# Sequence changes in a minibinder against an Acetobacter RelE/ParE toxin

The target is a type II toxin-antitoxin system RelE/ParE family toxin from Acetobacter.

Target sequence: MSNQPILEPPYTFKIKKDVLKTLRKLDTPIRERFLSKLMERCYSPYVPSAALRGKLAGYYKIKVGGLRLIYTVVDQKMLLLVVLIDKRENDDVYS

Starting binder sequence: QEEKEEEREYVVELIDKNGEPQTFIIAEFTRSDKKKKRKRKAMLFIESSDGYYYIRPFRNLEELIEYLRKNYPLLSLKFKLQ

In silico complex, binder last:
């Protein structure tokens, strides 16, 4: 029997209202890239290189076009909650 | 929007499989490229009870409407421009 990959991700995502408002105002290519990266994370949401530290431990980032999008994972619901989008500042919060 | 991207919002009320009305928000984004071709992308927003939104992107509004018709066959369609 051939092994067909499962094309649907095990996780889904939801976006906080104020993050959605910001995403709607982005140029379509930027917004599509954020959504594409979110979909990729729905296959494997725990990405060590994207993990935040300190006060944001347990959160992960996605970076596009000078912006970053921050999510956390609710394993019990197989769910990514997208809680924040802000500028990738030159004054990195984690320095 | 500086890049000549326009957004139109539609509010759609559909009847789900249980006979319950469900309100959806549709955003259509229109952008002109260098060759004067208009690109129209559509997104479906579904509010859950916790104030978060499920999002589903579509290549255009027609595909989004077909998705809704296919998945919500007991339809009551009502569009509102907001």
């Amino acid at each position: 029997m051939s092994n067909q990959p499962i094309l649907e991700p095990p996780y889904t995502f939801k976006i906080k209202k104020d993050v959605l408002k910001t995403l709607r105002k982005l140029d379509t290519p930027i917004r599509e890239r954020f959504l594409s990266k979110l979909m990729e994370r729905c296959y494997s949401p725990y990405v060590p290189s994207a993990a935040l530290r300190g006060k944001l431990a347990g959160y992960y980032k996605i970076k596009v076009g000078g912006l970053r999008l921050i999510y956390t994972v609710v394993d019990q619901k197989m769910l990514l909650l997208v809680v924040l989008i802000d500028k990738r500042e030159n004054d990195d919060v984690y320095s | 929007q500086e890049e000549k991207e326009e957004e139109r919002e539609y509010v759609v009320e559909l009847i789900d499989k249980n006979g319950e009305p469900q309100t959806f928000i549709i955003a259509e984004f229109t952008r002109s490229d260098k060759k004067k071709k208009r690109k129209r992308k559509a997104m479906l927003f579904i509010e859950s009870s916790d104030g978060y939104y499920y999002i589903r992107p579509f290549r255009n509004l027609e595909e989004l409407i077909e998705y809704l018709r296919k998945n919500y066959p007991l339809l009551s369609l009502k569009f509102k421009l907001q």

All structures and effects described here are predictions, with no measurements behind them.

## Round 1: E7D/S48D

Binder Glu7, on the first strand, forms a salt bridge with target Arg24, while loop residue Ser48 hydrogen-bonds to target Lys14. With aspartate at both positions, predicted affinity falls, and the starting design remains the parent sequence. The variant cannot be placed reliably on the target, so there are no new contacts to interpret. The shorter Asp7 may struggle to reach Arg24, but either change could be responsible.

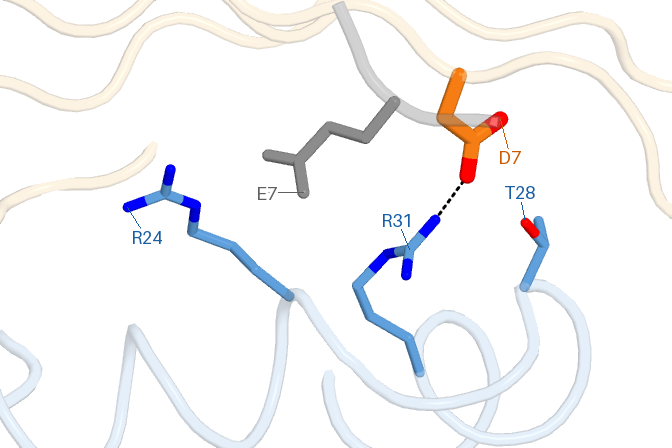
E7D near target Arg24, Thr28 and Arg31, with the old side chain gray, the new one orange and target residues blue. Each close-up shows one of several predicted models, with close polar atoms joined by dashes; the discussion ignores those that don't recur across predictions.

## Round 2: R40K/I55G

Binder Arg40 has no stable target contact, while Ile55, on the fourth strand, rests against target Ile15 and Leu20. Predicted binding is much stronger, and this variant becomes the parent sequence.

The binder shifts, and Gly55 makes a backbone hydrogen bond with target Phe13. Binder Phe29 gains target Glu32 and Leu35, Ile25 reaches target Arg24, and Glu5 loses its hydrogen bonding to target Thr28. Removing the branched side chain probably lets the binder and target strands pair more closely, though the two changes are not tested separately.

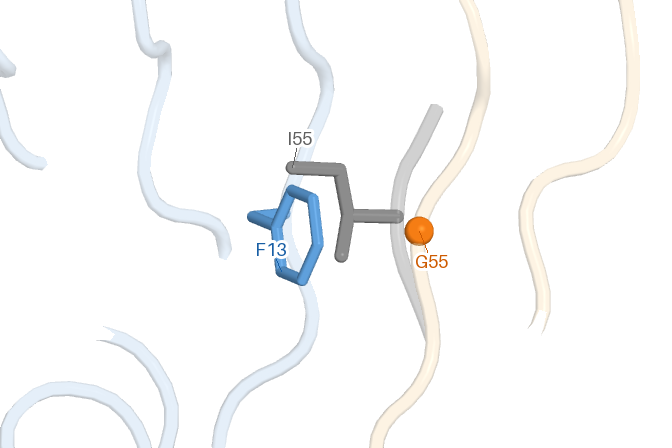
I55G beside target Phe13, with the old binder overlaid on the new pose.

## Round 3: E9L/M43I

Binder Glu9 pairs with target Arg24, and Met43, on the third strand, contacts target Phe13 and Leu35. The combination is predicted to be damaging and is dropped. Leu9 trades the salt bridge for contact with target Arg31, while Ile43 keeps methionine's partners and adds target Met39. The lost charge or a poorer fit of the branched isoleucine could explain the cost.

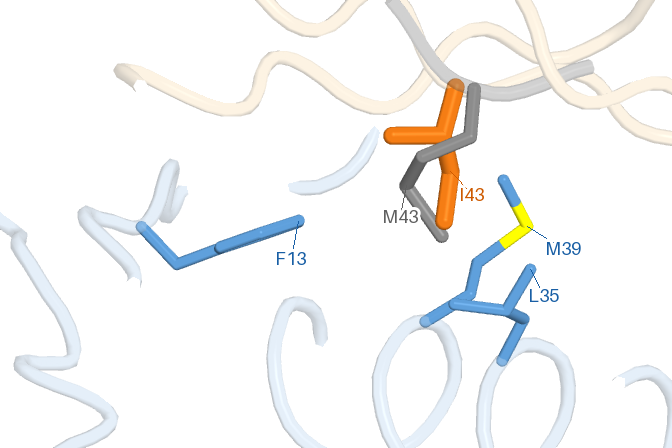
M43I among target Phe13, Leu35 and Met39.

## Round 4: E5H/E63R

Binder Glu5 only grazes target Thr28, and Glu63, in the binder's helix, has no lasting partner on the target. Predicted affinity rises, so both changes join the parent sequence. His5 makes no steady contact, but Arg63 forms a salt bridge with target Glu8, and binder Pro57 settles against target Phe13. Placing a positive charge near Glu8 is a plausible reason, although His5 may also contribute.

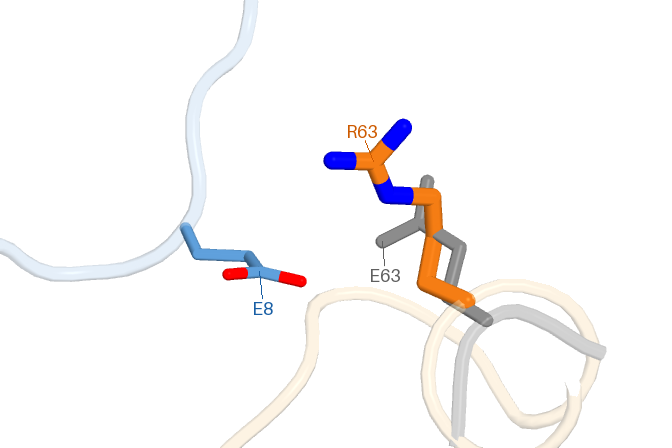
E63R and target Glu8.

## Round 5: F29I/G55V

Binder Phe29, on the second strand, lies along a target helix at Glu32, Leu35, Ser36 and Met39. Gly55 bonds to the backbone of target Phe13. This variant is expected to be a weaker binder and is not kept. Ile29 reaches only Glu32 and Leu35, while Val55 retains the backbone bond and adds packing against Phe13. Reduced coverage of the helix and renewed crowding between the strands are both possible causes.

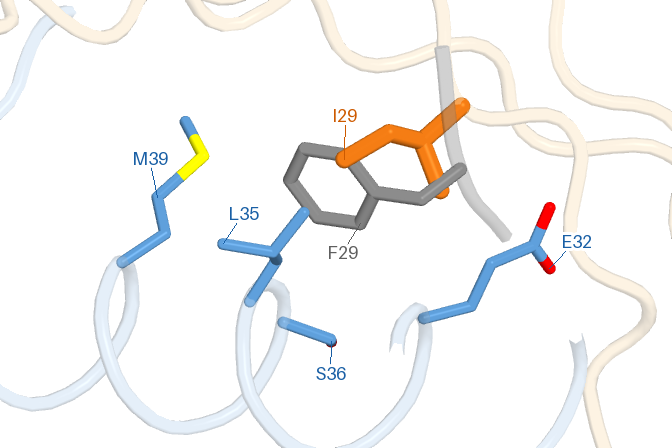
F29I against target Glu32, Leu35, Ser36 and Met39.

## Round 6: Y53R

Binder Tyr53 pairs its backbone with target Ile15 and lays its side chain against target Lys17 and Leu20. With arginine here, predicted binding is weaker, so tyrosine stays. Arg53 preserves the backbone bond and the Leu20 contact but loses Lys17. An aromatic ring probably suits the lysine's hydrocarbon stem better than another positively charged side chain does.

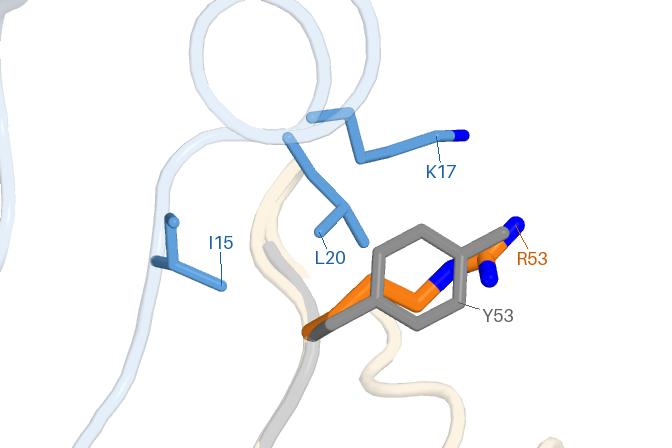
Y53R with target Ile15, Lys17 and Leu20.

## Round 7: G55A

Binder Gly55, whose backbone bonds to target Phe13, gains a methyl group. The change is predicted to be tolerated, with no clear benefit, and the parent sequence keeps glycine. Ala55 holds the bond and touches Phe13, while binder Pro57 loses its own contact with that residue. There appears to be room for a small side chain.

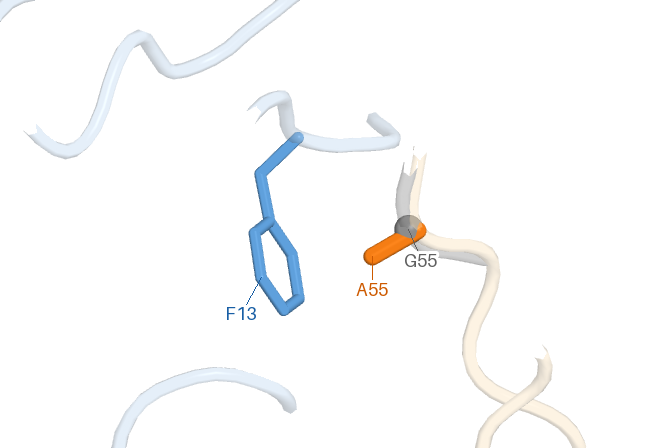
G55A next to target Phe13.

## Round 8: R31H

Binder Arg31 makes only glancing contact with target Ser36 and Glu40. Predicted affinity is about the same with histidine, which is not carried forward. His31 sits more fully against both residues, while binder Arg8 loses a salt bridge to target Glu32. The extra packing may be worth little, or may be offset by that loss.

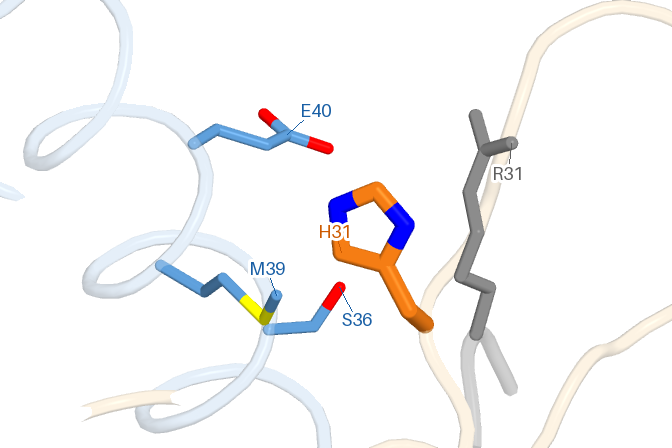
R31H near target Ser36, Met39 and Glu40.

## Round 9: F29P/Y54E

Binder Phe29 covers the target helix from Glu32 to Met39, and Tyr54 leans on target Lys14. Predicted affinity falls sharply, and the pair is discarded. Pro29 barely reaches Glu32, whereas Glu54 still contacts Lys14. Proline removes the aromatic surface and a backbone hydrogen-bond donor within a strand, making it the likelier culprit, though its effect is not isolated.

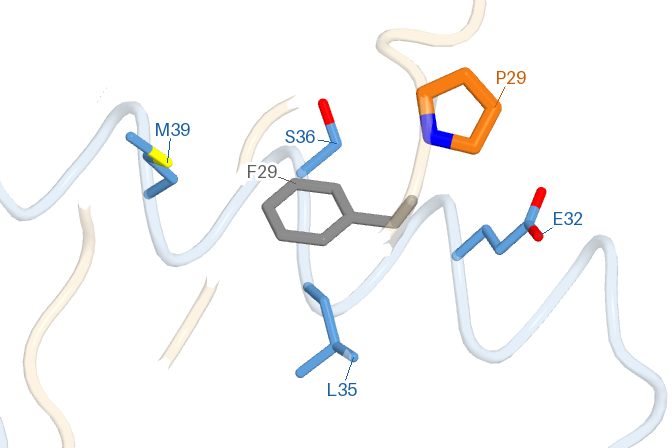
F29P facing target Glu32, Leu35, Ser36 and Met39.

## Round 10: K41Y/Y53L

Binder Lys41, on the third strand, touches target Met39, while Tyr53 engages target Ile15, Lys17 and Leu20. The result is expected to be a weaker binder, leaving the parent sequence unchanged. Both new residues keep those partners, but binder Phe29 loses Met39 and Ile25 loses target Arg24. Leucine may be a poor substitute for the flat ring at position 53, although the contacts do not settle the cause.

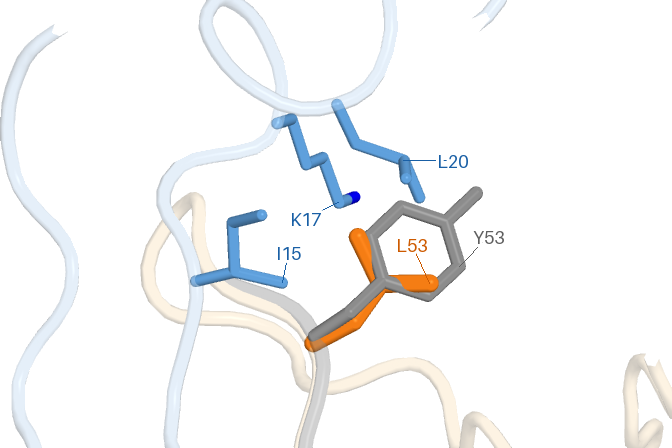
Y53L beside target Ile15, Lys17 and Leu20.

## Round 11: K41Q

Binder Lys41, resting on target Met39, now changes alone. Predicted binding is essentially unchanged, and glutamine is not adopted. Gln41 also contacts Met39, which suggests that lysine's positive charge is dispensable here.

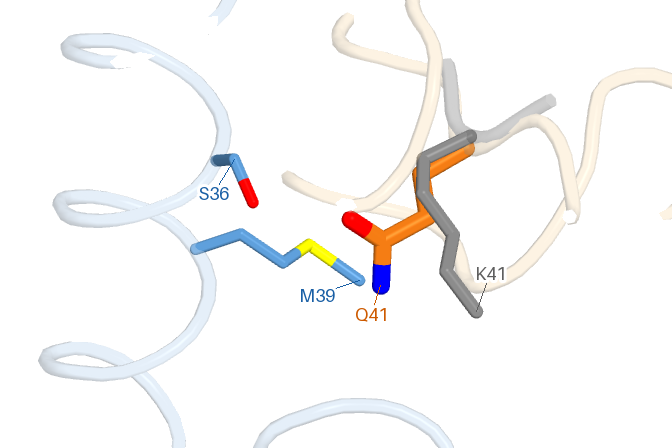
K41Q with target Ser36 and Met39.

## Round 12: Y54D/R59N

Binder Tyr54 contacts target Lys14, and loop residue Arg59 contacts target Ile6. Together the changes are predicted to be tolerated, but neither is retained. Asp54 forms a salt bridge with Lys14, and Asn59 hydrogen-bonds with target Leu7, Glu8 and Tyr43. These polar contacts may only repay the lost packing and the cost of shedding water, or one change may mask the other.

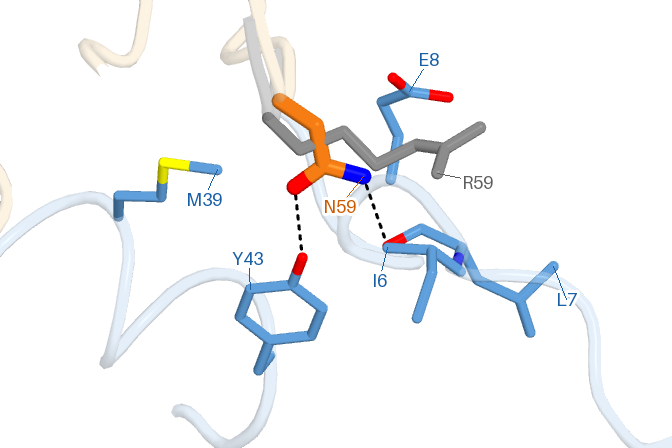
R59N among target Ile6, Leu7, Glu8, Met39 and Tyr43.

## Round 13: K41F

Binder Lys41, whose target partner is Met39, becomes phenylalanine. The change is predicted to be advantageous and enters the parent sequence.

Phe41 spreads across target Glu32, Leu35, Ser36 and Met39, while binder Phe29 gives up Ser36. Binder Met43 regains Leu35, and Glu7 pairs with target Arg31. A nonpolar ring probably covers this partly hydrophobic helix face better than lysine or glutamine. Tyrosine reaches only Met39 in round 10, perhaps because of its hydroxyl or the accompanying Y53L.

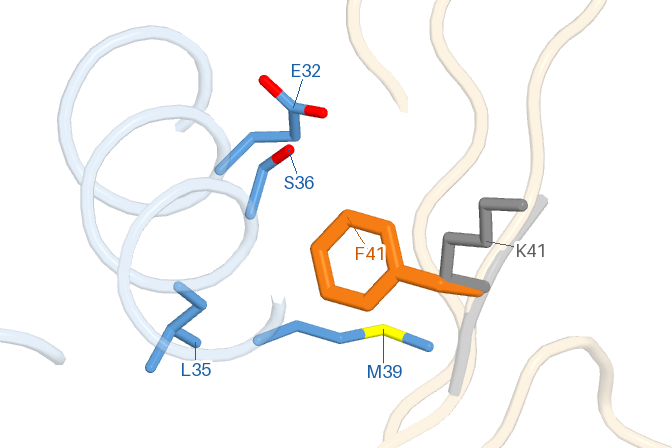
K41F against target Glu32, Leu35, Ser36 and Met39.

## Round 14: E3Q

Glu3, in the binder's N-terminal loop, has no persistent target contact. Predicted affinity holds level, and the parent sequence stays as it is. Gln3 finds no partner either, so this charge seems to matter little.

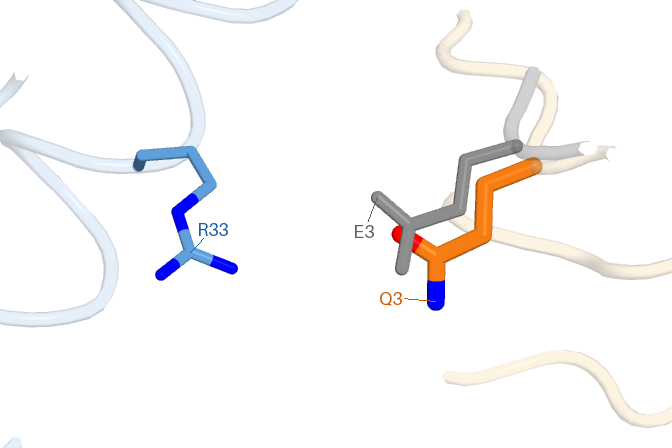
E3Q and target Arg33.

## Round 15: R31M/S48R

In the current parent sequence, binder Arg31 forms a salt bridge with target Glu32, and Ser48 brushes target Lys17. Predicted binding is weaker, and both changes are dropped. Met31 lies against target Ser36, Met39 and Glu40, and Arg48 makes a backbone hydrogen bond to Lys17. However, the salt bridge is gone, and binder Phe41 loses target Leu35 and Ser36. Those losses, or the added positive charge near Lys17, may outweigh the gains.

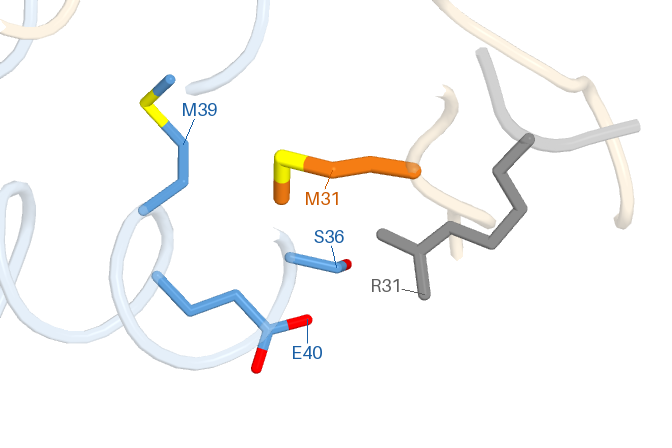
R31M near target Ser36, Met39 and Glu40, with the old binder superimposed on the new pose.

## Round 16: R8Y/Y54D

Binder Arg8 no longer has a steady target partner, while Tyr54 rests on target Lys14. Predicted affinity falls, so the pair is set aside. Tyr8 makes no stable contact, and Asp54 again forms a salt bridge with Lys14. The contacts do not explain the decline, but they show that a new salt bridge does not guarantee a better prediction.

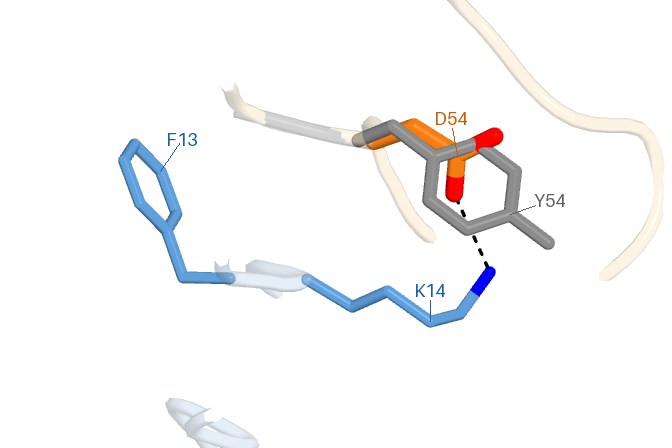
Y54D beside target Phe13 and Lys14.

## Round 17: H5S/R59E

Binder His5 now touches target Pro29. Arg59 runs along target Ile6, Leu7 and Glu8, holding the last through a backbone hydrogen bond and a salt bridge. The changes are predicted to be damaging and are not kept. Ser5 hydrogen-bonds to target Glu32, but Glu59 retains only Leu7, and binder Arg63 stops packing against Glu8. Repulsion from Glu8 is a reasonable inference, consistent with the tolerated neutral asparagine in round 12, though H5S may share the blame.

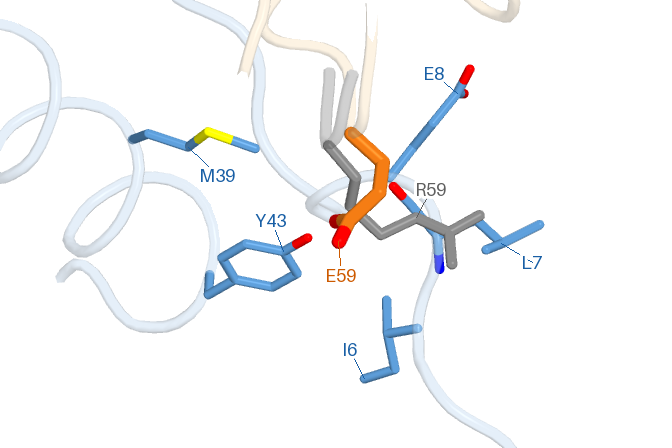
R59E with target Ile6, Leu7, Glu8, Met39 and Tyr43.

## Round 18: E9L

Binder Glu9, which forms a salt bridge with target Arg24, is replaced on its own. Predicted affinity hardly moves, and glutamate stays. Leu9 only skims Arg24, so the bridge appears to contribute little. This points toward M43I as the costly change in round 3, although the parent sequence differs between the two rounds.

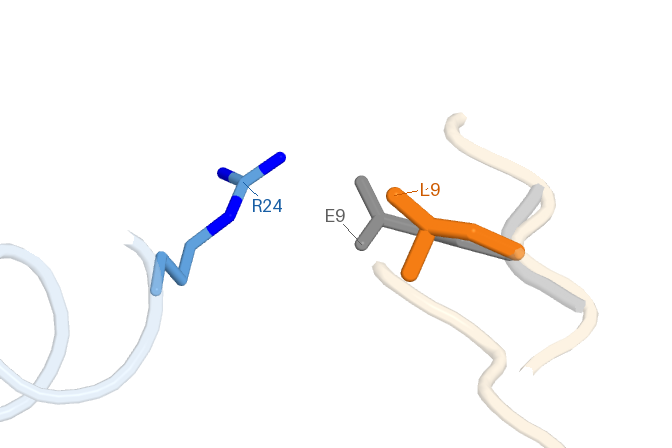
E9L near target Arg24.

## The resulting design and what the target wants

The best design carries E5H/R40K/K41F/I55G/E63R. It is expected to be a much stronger binder than the starting design, and its interface is modelled with confidence.

Final binder sequence: QEEKHEEREYVVELIDKNGEPQTFIIAEFTRSDKKKKRKKFAMLFIESSDGYYYGRPFRNLERLIEYLRKNYPLLSLKFKLQ

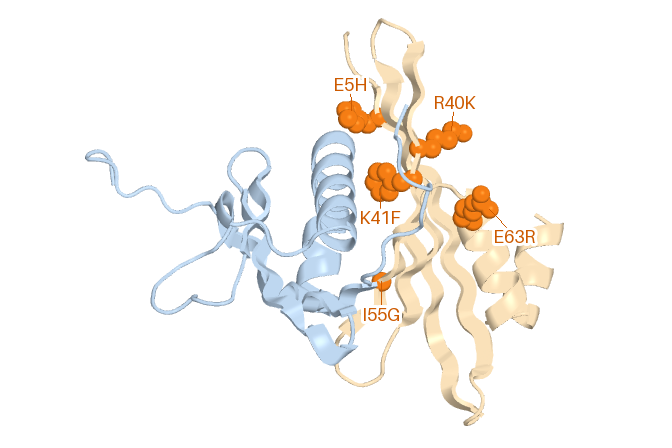
The final complex, with the target pale blue, the binder pale orange and side chains that differ from the start as orange spheres.

The predictions favor a binder strand that pairs with the target's backbone, with binder Gly55, Tyr53 and the adjoining Gly51 bonding to target Phe13, Ile15 and Lys17. Glycine or alanine suits position 55, whereas isoleucine and valine appear only in less favorable designs, alongside other differences. Tyrosine is preferred at position 53, against target Lys17 and Leu20.

Beside this strand, the predictions favor a broad nonpolar surface. Binder Phe29 and Phe41 cover the target helix around Leu35, while Met43 and Phe45 meet target Phe13. Phe41 has the clearest support, since its gain comes from a single change. At the rim, the favored design presents Arg59 and Arg63 to target Glu8 and its own Arg31 to target Glu32, while the charges at binder positions 3 and 9 seem optional.

The predictions argue against arginine at binder position 53. With less certainty, because the changes come in pairs, they also disfavor proline or isoleucine at 29, isoleucine at 43, leucine at 53 and glutamate at 59.